# Reading an antibody interface on a bacterial AB hydrolase-1 domain protein

The target is an AB hydrolase-1 domain-containing protein from bacteria, and the binder is an antibody Fv. The site poses a mixed chemical problem. A greasy pocket, built from target Phe46, Met55, Phe92, Leu94 and Ala134, sits beside proline-rich loops that offer mostly backbone and small hydrophobic surfaces. Close by lies a charged patch containing target Asp133. A binder has to fill the first, follow the second and answer the third.

Both the structures and the direction of every binding change described here were computed; none was confirmed by measurement.

Target sequence: MVSPDPNSPRAACPEPSEVDEAARRDAEVYDWDWAVLPEGSVSSRFPAPSGNLAMVTMGKPENPRVVLVPGATGSKEDFALMMPEIAEAGYFVLSYDIAGQYESAGAGPENLVPPRPHYDYGLFVDDFVAVLDAGNGPAHVVGYSFAAILAQIAYSQRPELFRSLTLLSCRPSRGLASRVSAGSGGSAGTRTAASAPPHDLGHPT

Starting binder, heavy then light chain: VH: EVQLQQSGAELVRAGSSVKMSCKASGYDFTTYFMNWVKQRPGQGLEWIGYILQIFANIKYNEKFKGKTTLTVDKSSSTAYMQLRSLTSEDSAVYFCARQLRRSPAIYFDYWGQGTTLTVSS VL: DIQMTQTTSSLSASLGDRVTISCRASQDIKKRLNWYQQKPDGTVKLLIYYTDYLQSGVPSRFSGSGSGTDYSLTISNLEQEDIATYFCQQFYRGSATFGGGTKLEIK

Here is the predicted structure of the unmutated complex.
């Protein structure tokens, strides 16, 4: 089966000023009754190791999965425009807010067994692995920015959970595509924030 | 409050099939694994398998493949287990149990009251 | 399959006693060991998960310990309501296995 192509021509990566203007326009258009998520999507809460993660899905659960993971400052809604096309292509597509962000604000290190004092890569990777491992087979994974790091670590630990892996890095002068490196999968986790909520978990690299 | 309400006792003839239910309330039924457990009279507990609706993930203990079918009805938050080709060895109490996963821990935090199945010749 | 063995199938003890129930795994289960209580009426509830974490609402006289292949459940200050059968359970590598159970009676 042909996976989402990790070697495709670069995905569009808007310039920083274009992103700022688009975000401003979106905020001006939206009110309390906005429709960020596509028609036909299903919202749910997935019980991951760090707590309940806000999740959105589209398509038939029996179809091959596509898991789209947002960057540290992004949300599951970042993929709203592409999810209908992926679902129509015969996939079960999903995304979720990472622990501590947006509608996953209740997930955190205090919920782990054993509890941990701080957010770290291990927390996010364990949640991600739990989402992948809950499916009925390996998944196509798209990791954006910070999530690309999580996906590489998860791939090094559990390669059998991946049908394909696409790494997106939003660099202004280059495309967003990148490839999984054999040497990058064994990275030791590092703490991303010592004592603060994860609302701004930067790019540790 | 999480509750798992199982269907009532069944008395069925050998060779037939039975389908029992487990109605969940108090949580998002679709994103938690539902497990089934068999207990024969005077014996221990035996894991049958699980089902997770949101990802269409079903796993059976190899011993129960071919004997059992696990399904769910999302609209009524109800899990079902069907047993086929019944024999006296199938006479048991059957439990449903909700699985909670706090990696690395996986455990059954809420149990139904059990359904007693008696298979007669 | 990982086999779980509770060699003591039945125990008698007096009210106020401290009792220990043992459970052995056929291989290292990395502390992924849970304890369940089945009352005489057949109802089952979780007591302890991940070796030694107490489930909400369970009395503190229950405790767990162990590592590797050897695990135990301890009940201090035994009470009448503790008459039950106690099952250990592993859930490691995607499948669950229960011990044979230890029935606790008050003499």
């Amino acid at each position: 089966m042909v996976s989402p192509d990790p070697n495709s021509p670069r995905a569009a990566c808007p310039e920083p000023s274009e992103v700022d203007e688009a975000a401003r326009r979106d905020a001006e258009v939206y009110d309390w009754d906005w429709a960020v998520l596509p028609e036909g999507s299903v919202s749910s809460r997935f019980p991951a190791p760090s707590g309940n993660l806000a999740m959105v899905t589209m398509g038939k659960p029996e179809n091959p999965r596509v898991v789209l993971v947002p960057g540290a400052t992004g949300s599951k809604e970042d993929f709203a425009l592409m999810m209908p096309e992926i679902a129509e292509a015969g996939y079960f597509v999903l995304s979720y807010d990472i622990a501590g962000q947006y509608e996953s604000a209740g997930a955190g290190p205090e919920n782990l067994v054993p509890p941990r004092p701080h957010y770290d890569y291990g927390l996010f990777v364990d949640d991600f692995v739990a989402v992948l491992d809950a499916g009925n087979g390996p998944a196509h994974v798209v990791g954006y920015s910070f999530a690309a790091i999580l996906a590489q670590i998860a791939y090094s630990q559990r390669p059998e959970l991946f049908r394909s892996l696409t790494l997106l890095s939003c660099r202004p002068s280059r495309g967003l595509a990148s490839r999984v490196s054999a040497g990058s999968g064994g990275s030791a986790g590092t703490r991303t924030a010592a004592s603060a909520p994860p609302h701004d978990l930067g790019h540790p690299t | 409050e999480v509750q798992l309400q199982q269907s009532g006792a069944e008395l069925v003839r050998a060779g037939s099939s039975v389908k029992m239910s487990c109605k969940a309330s108090g949580y998002d039924f679709t994103t938690y694994f539902m497990n089934w457990v068999k207990q024969r009279p005077g014996q221990g507990l035996e894991w049958i398998g699980y089902i997770l609706q949101i990802f269409a993930n079903i796993k059976y203990n190899e011993k129960f493949k071919g004997k059992t079918t696990l399904t769910v009805d999302k609209s009524s938050s109800t899990a079902y287990m069907q047993l086929r080709s019944l024999t006296s060895e199938d006479s048991a109490v059957y439990f449903c149990a909700r699985q909670l996963r706090r990696s690395p821990a996986i455990y059954f935090d809420y149990w139904g009251q059990g359904t007693t199945l008696t298979v007669s010749s | 399959d990982i086999q779980m063995t509770q060699t003591t199938s039945s125990l008698s003890a007096s009210l106020g006693d401290r009792v220990t129930i043992s459970c052995r795994a056929s291989q290292d289960i990395k502390k992924r060991l849970n304890w369940y209580q089945q009352k005489p009426d057949g109802t089952v509830k979780l007591l302890i998960y991940y070796t030694d974490y107490l489930q909400s609402g369970v009395p503190s006289r229950f405790s767990g310990s162990g590592s590797g292949t050897d695990y135990s459940l301890t009940i201090s200050n035994l009470e009448q309501e503790d008459i039950a059968t106690y099952f250990c359970q592993q859930f490691y590598r995607g499948s669950a296995t229960f011990g044979g159970g230890t029935k606790l009676e008050i003499k």

Residues are numbered sequentially along each chain. The prefixes H: and L: mark the binder's heavy and light chains; target residues are always named as such.

## The greasy pocket and its surroundings

The first mutant carried H:phenylalanine 55 to methionine and L:tyrosine 49 to histidine. Together they were predicted to render the binder far less potent than the current lead, which stayed the starting design. H:Phe55, in the second heavy loop, had filled the pocket, touching target Phe46, Met55, Phe92 and Leu94, while L:Tyr49 rested on target Val113. The model could not place either replacement reliably. Loss of the aromatic ring at 55 may have contributed, but the pair cannot be separated.

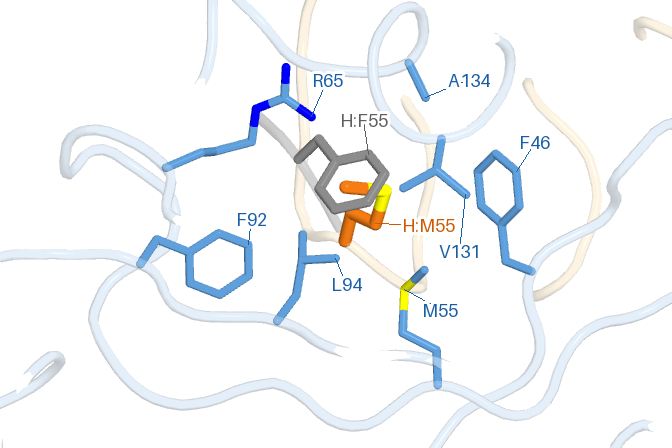
H:Phe55 (gray) and its methionine replacement (orange) near target Phe46, Met55, Phe92, Leu94 and Ala134 (blue). Each close-up shows one of several predicted models, with close polar atoms joined by dashes; the text goes by what most predictions agree on, which may be fewer bonds.

Next came H:arginine 102 to leucine with L:tyrosine 50 to histidine. Predicted binding, given this pair, dropped sharply, and the lead was kept. The H:Arg102 side chain had hydrogen-bonded to the backbone of target Ala48, and both original residues touched target Val113. Leucine cannot form that hydrogen bond, a plausible part of the loss, though neither new side chain had a dependable position.

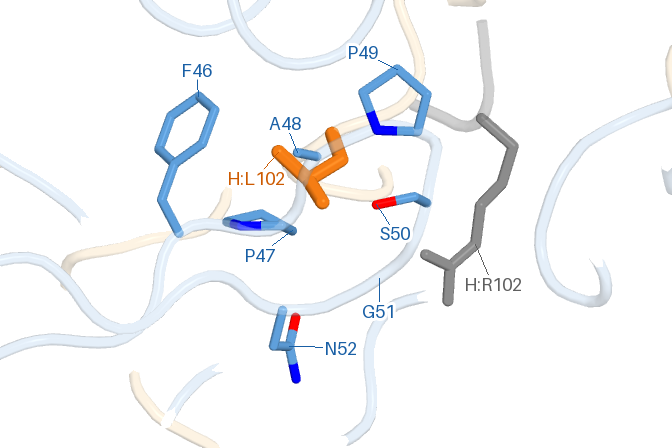
H:Arg102 to leucine, laid onto the earlier design's pose, near target Pro47, Ala48 and Pro49.

The third mutant combined H:isoleucine 54 to leucine and H:proline 104 to lysine. With both introduced, binding was expected to weaken greatly, so the lead did not change. H:Ile54 had packed against target Thr57, and H:Pro104 had only grazed target Val113. Leucine closely resembles isoleucine in size and greasiness, so the charged lysine is the likelier suspect, but without a trustworthy pose this remains a guess.

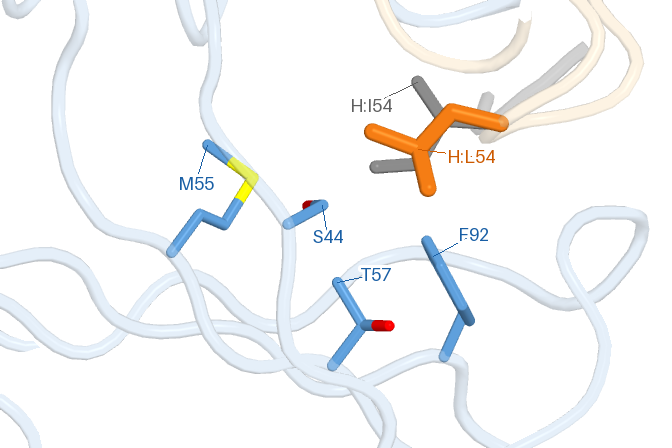
H:Ile54 to leucine, laid onto the earlier design's pose, near target Met55 and Thr57.

## The third loops, between Pro49 and Asp133

Two third-loop positions changed together: H:serine 103 to glycine and L:glycine 94 to tyrosine. Taken as a pair, they appeared in the model to favor binding, and the mutant became the current lead. H:Ser103 had packed on target Pro49; H:Gly103 instead paired with it through a backbone-to-backbone hydrogen bond. L:Gly94 had made no steady contact, whereas L:Tyr94 lay against target Asp133. The new side chain's added surface may have helped, despite small contacts lost by H:Arg101 and L:Tyr49.

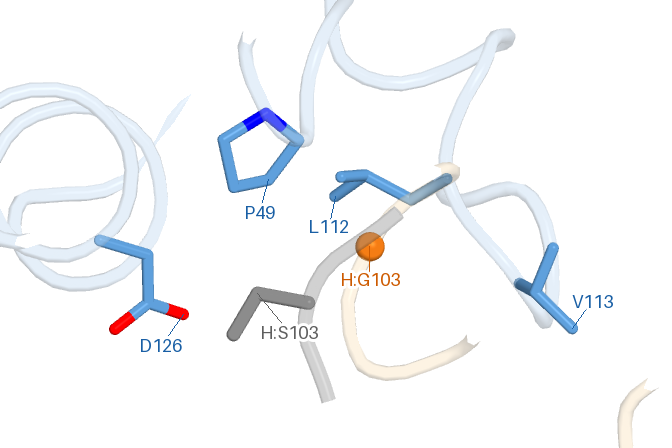
H:Ser103 to glycine near target Pro49, Leu112 and Val113.

The same positions were then altered again, by H:glycine 103 to serine and L:tyrosine 94 to asparagine. Following these substitutions, predicted binding was strongly reduced, and the glycine-tyrosine lead was retained. The lead's contacts with target Pro49 and Asp133 were no longer modelled with any certainty. Asparagine is smaller than tyrosine and lacks its ring, which may matter, but the shares of the two substitutions are unknown.

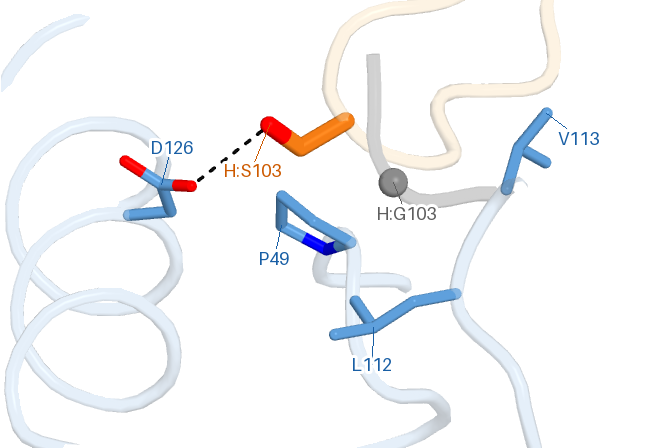
H:Gly103 to serine near target Pro49, Leu112 and Val113.

Now, when it came to H:proline 104 to tryptophan, made alone, predicted binding got better, and this mutant became the current lead. H:Pro104 had packed on target Val113; H:Trp104 reached target Asp126 instead. Several first- and second-loop contacts also shifted, with H:Tyr32 gaining a hydrogen bond to target Asn52 and H:Thr31 losing one to the backbone of target Arg45. The large aromatic side chain probably buries more surface than proline did.

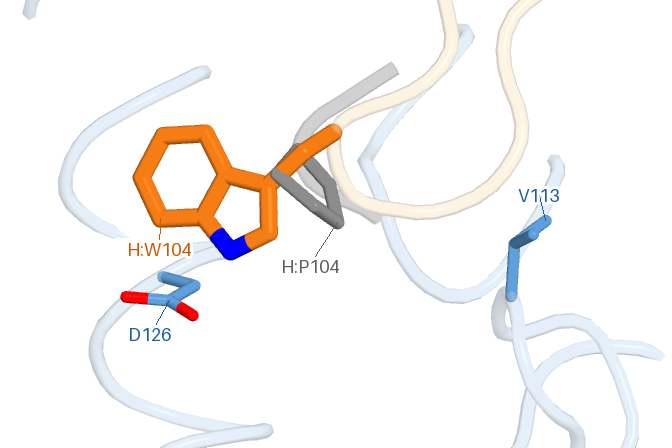
H:Pro104 to tryptophan near target Val113 and Asp126.

## The helix edge and the strand rim

At the helix edge, H:asparagine 57 to lysine was paired with L:tyrosine 94 to glutamine. The mutant was predicted to be about as potent as the current lead, which was therefore kept. The H:Asn57 side chain had hydrogen-bonded to the backbone of target Ala134; H:Lys57 did the same to target Gly135. L:Gln94 preserved the hydrogen bond to target Asp133. Like-for-like polar contacts may explain the level result.

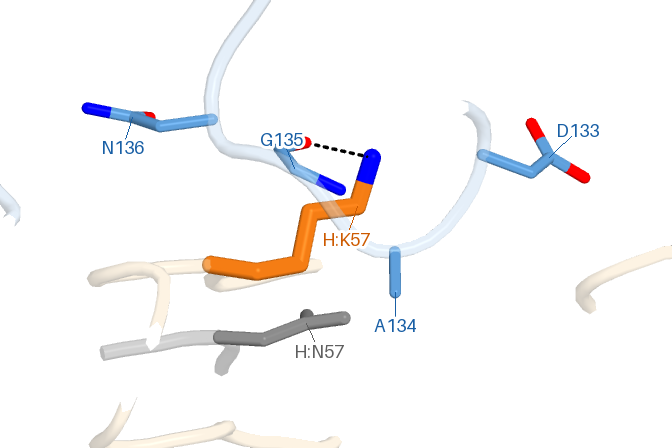
H:Asn57 to lysine near target Asp133, Ala134, Gly135 and Asn136.

The next mutant joined H:threonine 31 to valine with H:tryptophan 104 to lysine. Predicted binding, given both, dropped by a large margin, and the lead stood. H:Val31 still packed on target Arg45 but left target Asn52. H:Lys104 gained a salt bridge to target Asp126 in place of tryptophan's packing. That attraction apparently did not repay the lost aromatic surface, although the hydrogen bond from H:Arg102 to the backbone of target Leu112 vanished too.

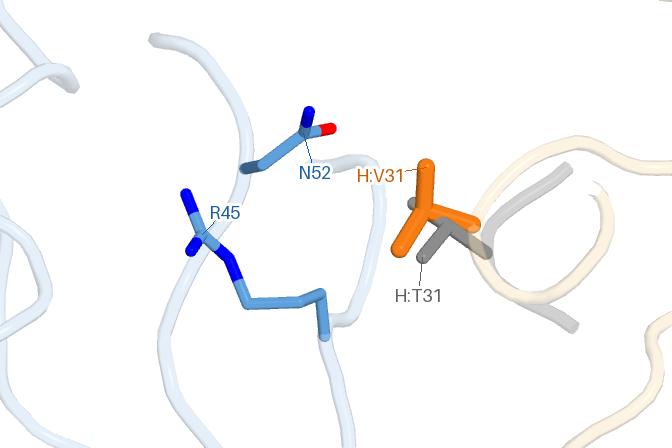
H:Thr31 to valine near target Arg45 and Asn52.

Attention returned to the pocket with H:phenylalanine 55 to leucine and L:tyrosine 49 to leucine. With this pair introduced, binding was predicted to weaken substantially, leaving the lead in place. H:Phe55 had again been lodged among target Phe46, Met55, Phe92, Leu94 and Ala134, while L:Tyr49 scarcely met target Val113. Leucine is greasy but smaller and not aromatic, so it may fill the pocket poorly. No reliable pose was available to test that.

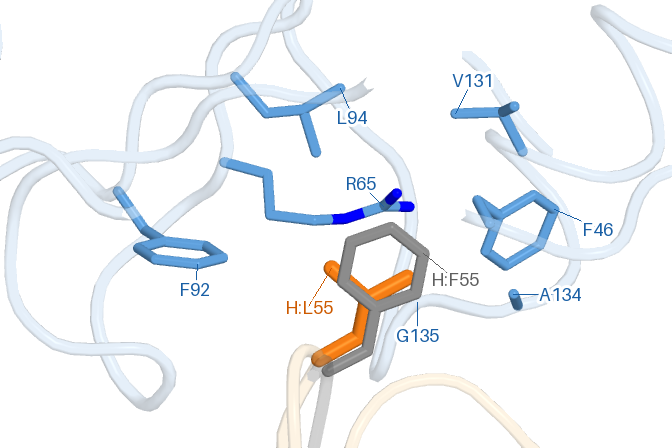
H:Phe55 to leucine near target Phe46, Phe92, Leu94 and Ala134.

H:threonine 31 to valine then reappeared, this time with H:arginine 101 to glutamate. Taken together, the two appeared in the prediction to favor binding, and the mutant became the current lead. H:Val31 now packed on target Phe46 and Pro47, greasy partners that suit its side chain. H:Glu101 kept the contact with target Pro49 that H:Arg101 had made, so the charge reversal has no obvious contact-based explanation. The valine had also been present in the weaker lysine 104 mutant, built from the same lead, which makes the loss of tryptophan the likelier problem there.

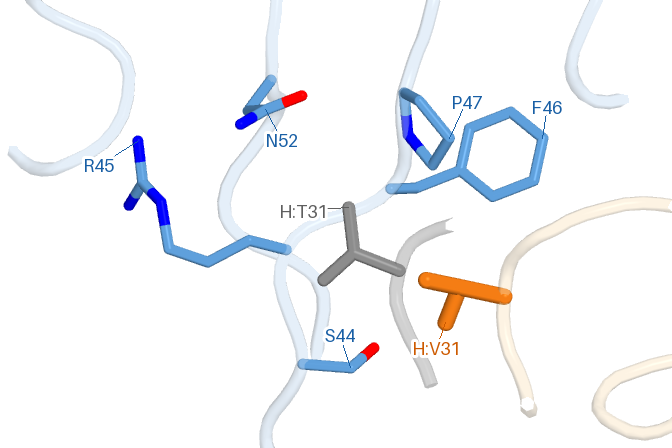
H:Thr31 to valine near target Arg45, Phe46, Pro47 and Asn52.

## Asn57 over the helix edge

Here H:asparagine 57 to leucine was combined with L:tyrosine 50 to phenylalanine. Following the two substitutions, predicted binding was markedly reduced, and the lead was unchanged. The H:Asn57 side chain had hydrogen-bonded to the backbones of target Ala134 and Gly135, which leucine cannot do. L:Tyr50 had touched target Val113 and Pro114, and phenylalanine differs only by lacking the hydroxyl. The leucine therefore looks the more likely cause, though no firm pose supports this.

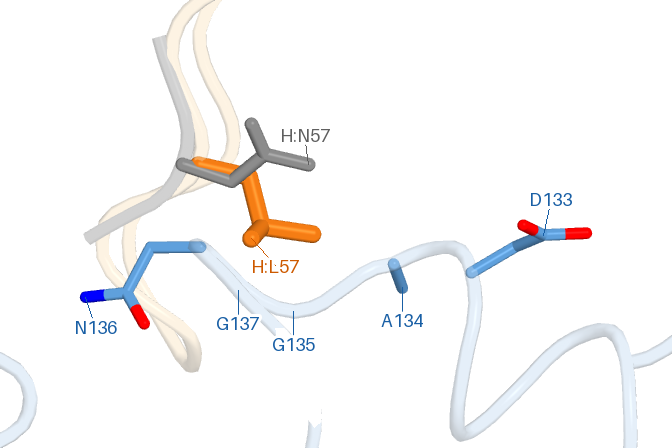
H:Asn57 to leucine, laid onto the earlier design's pose, near target Ala134, Gly135 and Asn136.

The same position was altered by H:asparagine 57 to histidine, alongside H:leucine 100 to glutamine. Now, with this pair, predicted binding got much worse, and the lead was again retained. Histidine is polar, yet its ring has a different size and shape from asparagine's side chain, which may disturb the fit. H:Leu100 had only brushed target Pro47. The contacts do not settle which substitution mattered.

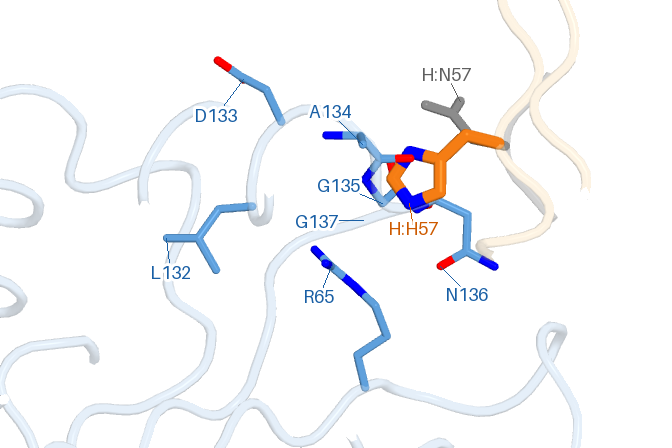
H:Asn57 to histidine, laid onto the earlier design's pose, near target Ala134, Gly135 and Asn136.

## The periphery and the charged patch

Two residues without steady target contacts changed next: H:phenylalanine 29 to isoleucine and L:tyrosine 92 to glutamate. The mutant was predicted to be more potent than the current lead and replaced it. Neither new side chain touched the target. The neighboring L:Arg93, however, gained a salt bridge with target Asp133. That may account for the gain, but the contacts do not show how either substitution produced it.

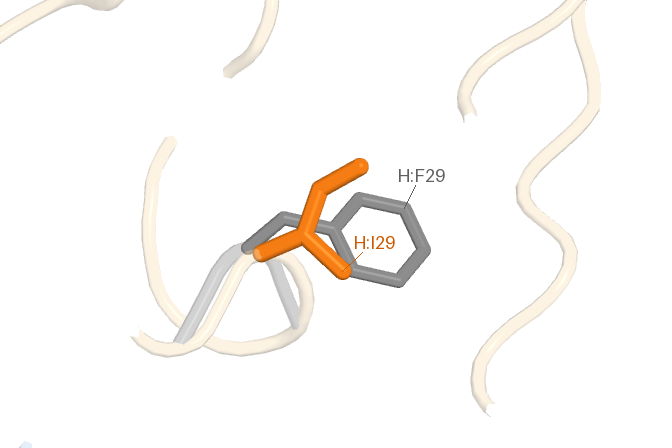
H:Phe29 to isoleucine, with no target residue close enough to be drawn.

The following mutant carried H:tyrosine 32 to arginine and L:arginine 93 to tyrosine. Predicted binding, given both, fell heavily, and the lead was kept. H:Tyr32 had packed on target Pro47, and L:Arg93 had held its salt bridge with target Asp133 despite the like charge of nearby target Arg158. Tyrosine at 93 cannot replace that salt bridge, a reasonable partial explanation, although neither new side chain was placed with confidence.

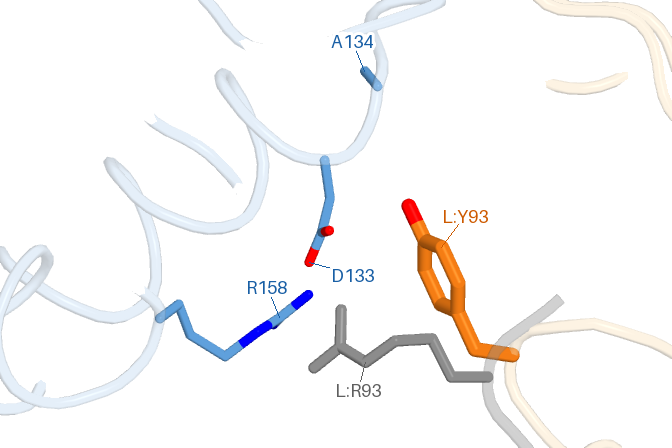
L:Arg93 to tyrosine near target Asp133, Ala134 and Arg158.

The best design overall was thus the mutant with H:Ile29 and L:Glu92, which also retained H:Val31, H:Glu101, H:Gly103, H:Trp104 and L:Tyr94. It was predicted to bind far better than the start.

Final binder, heavy then light chain: VH: EVQLQQSGAELVRAGSSVKMSCKASGYDITVYFMNWVKQRPGQGLEWIGYILQIFANIKYNEKFKGKTTLTVDKSSSTAYMQLRSLTSEDSAVYFCARQLERGWAIYFDYWGQGTTLTVSS VL: DIQMTQTTSSLSASLGDRVTISCRASQDIKKRLNWYQQKPDGTVKLLIYYTDYLQSGVPSRFSGSGSGTDYSLTISNLEQEDIATYFCQQFERYSATFGGGTKLEIK

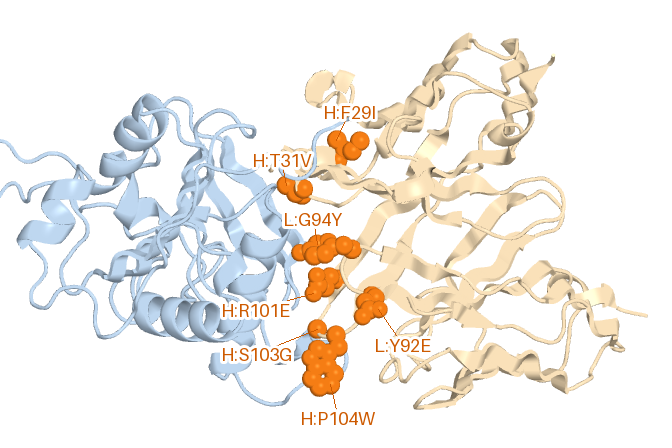
The whole final complex, with target pale blue, binder pale orange and the side chains that differ from the start as orange spheres.

## What this target wants from a binder

The predictions favor a large aromatic side chain in the greasy pocket. H:Phe55 filled it, and both smaller replacements coincided with large losses, though each came with a change at L:Tyr49. At the strand rim, they favor H:Val31 against target Phe46 and Pro47, with H:Tyr32 beside it.

Over the helix edge, H:Asn57 suits the exposed backbone of target Ala134 and Gly135. Lysine looked tolerable there; leucine and histidine did not, but both arrived with partners.

Along the proline loops, the predictions favor H:Arg102, H:Gly103 and especially H:Trp104, whose gain was seen in isolation. In the final model, that tryptophan packs on target Pro114. Lysine at 104 is best avoided, since both pairs containing it fared far worse.

Near target Asp133, the favored partners are L:Arg93 for charge and L:Tyr94 for hydrogen bonding, with glutamine a possible stand-in for the latter. The benefits of H:Glu101, H:Ile29 and L:Glu92 remain tied to their pairings and are the least certain lessons to carry elsewhere.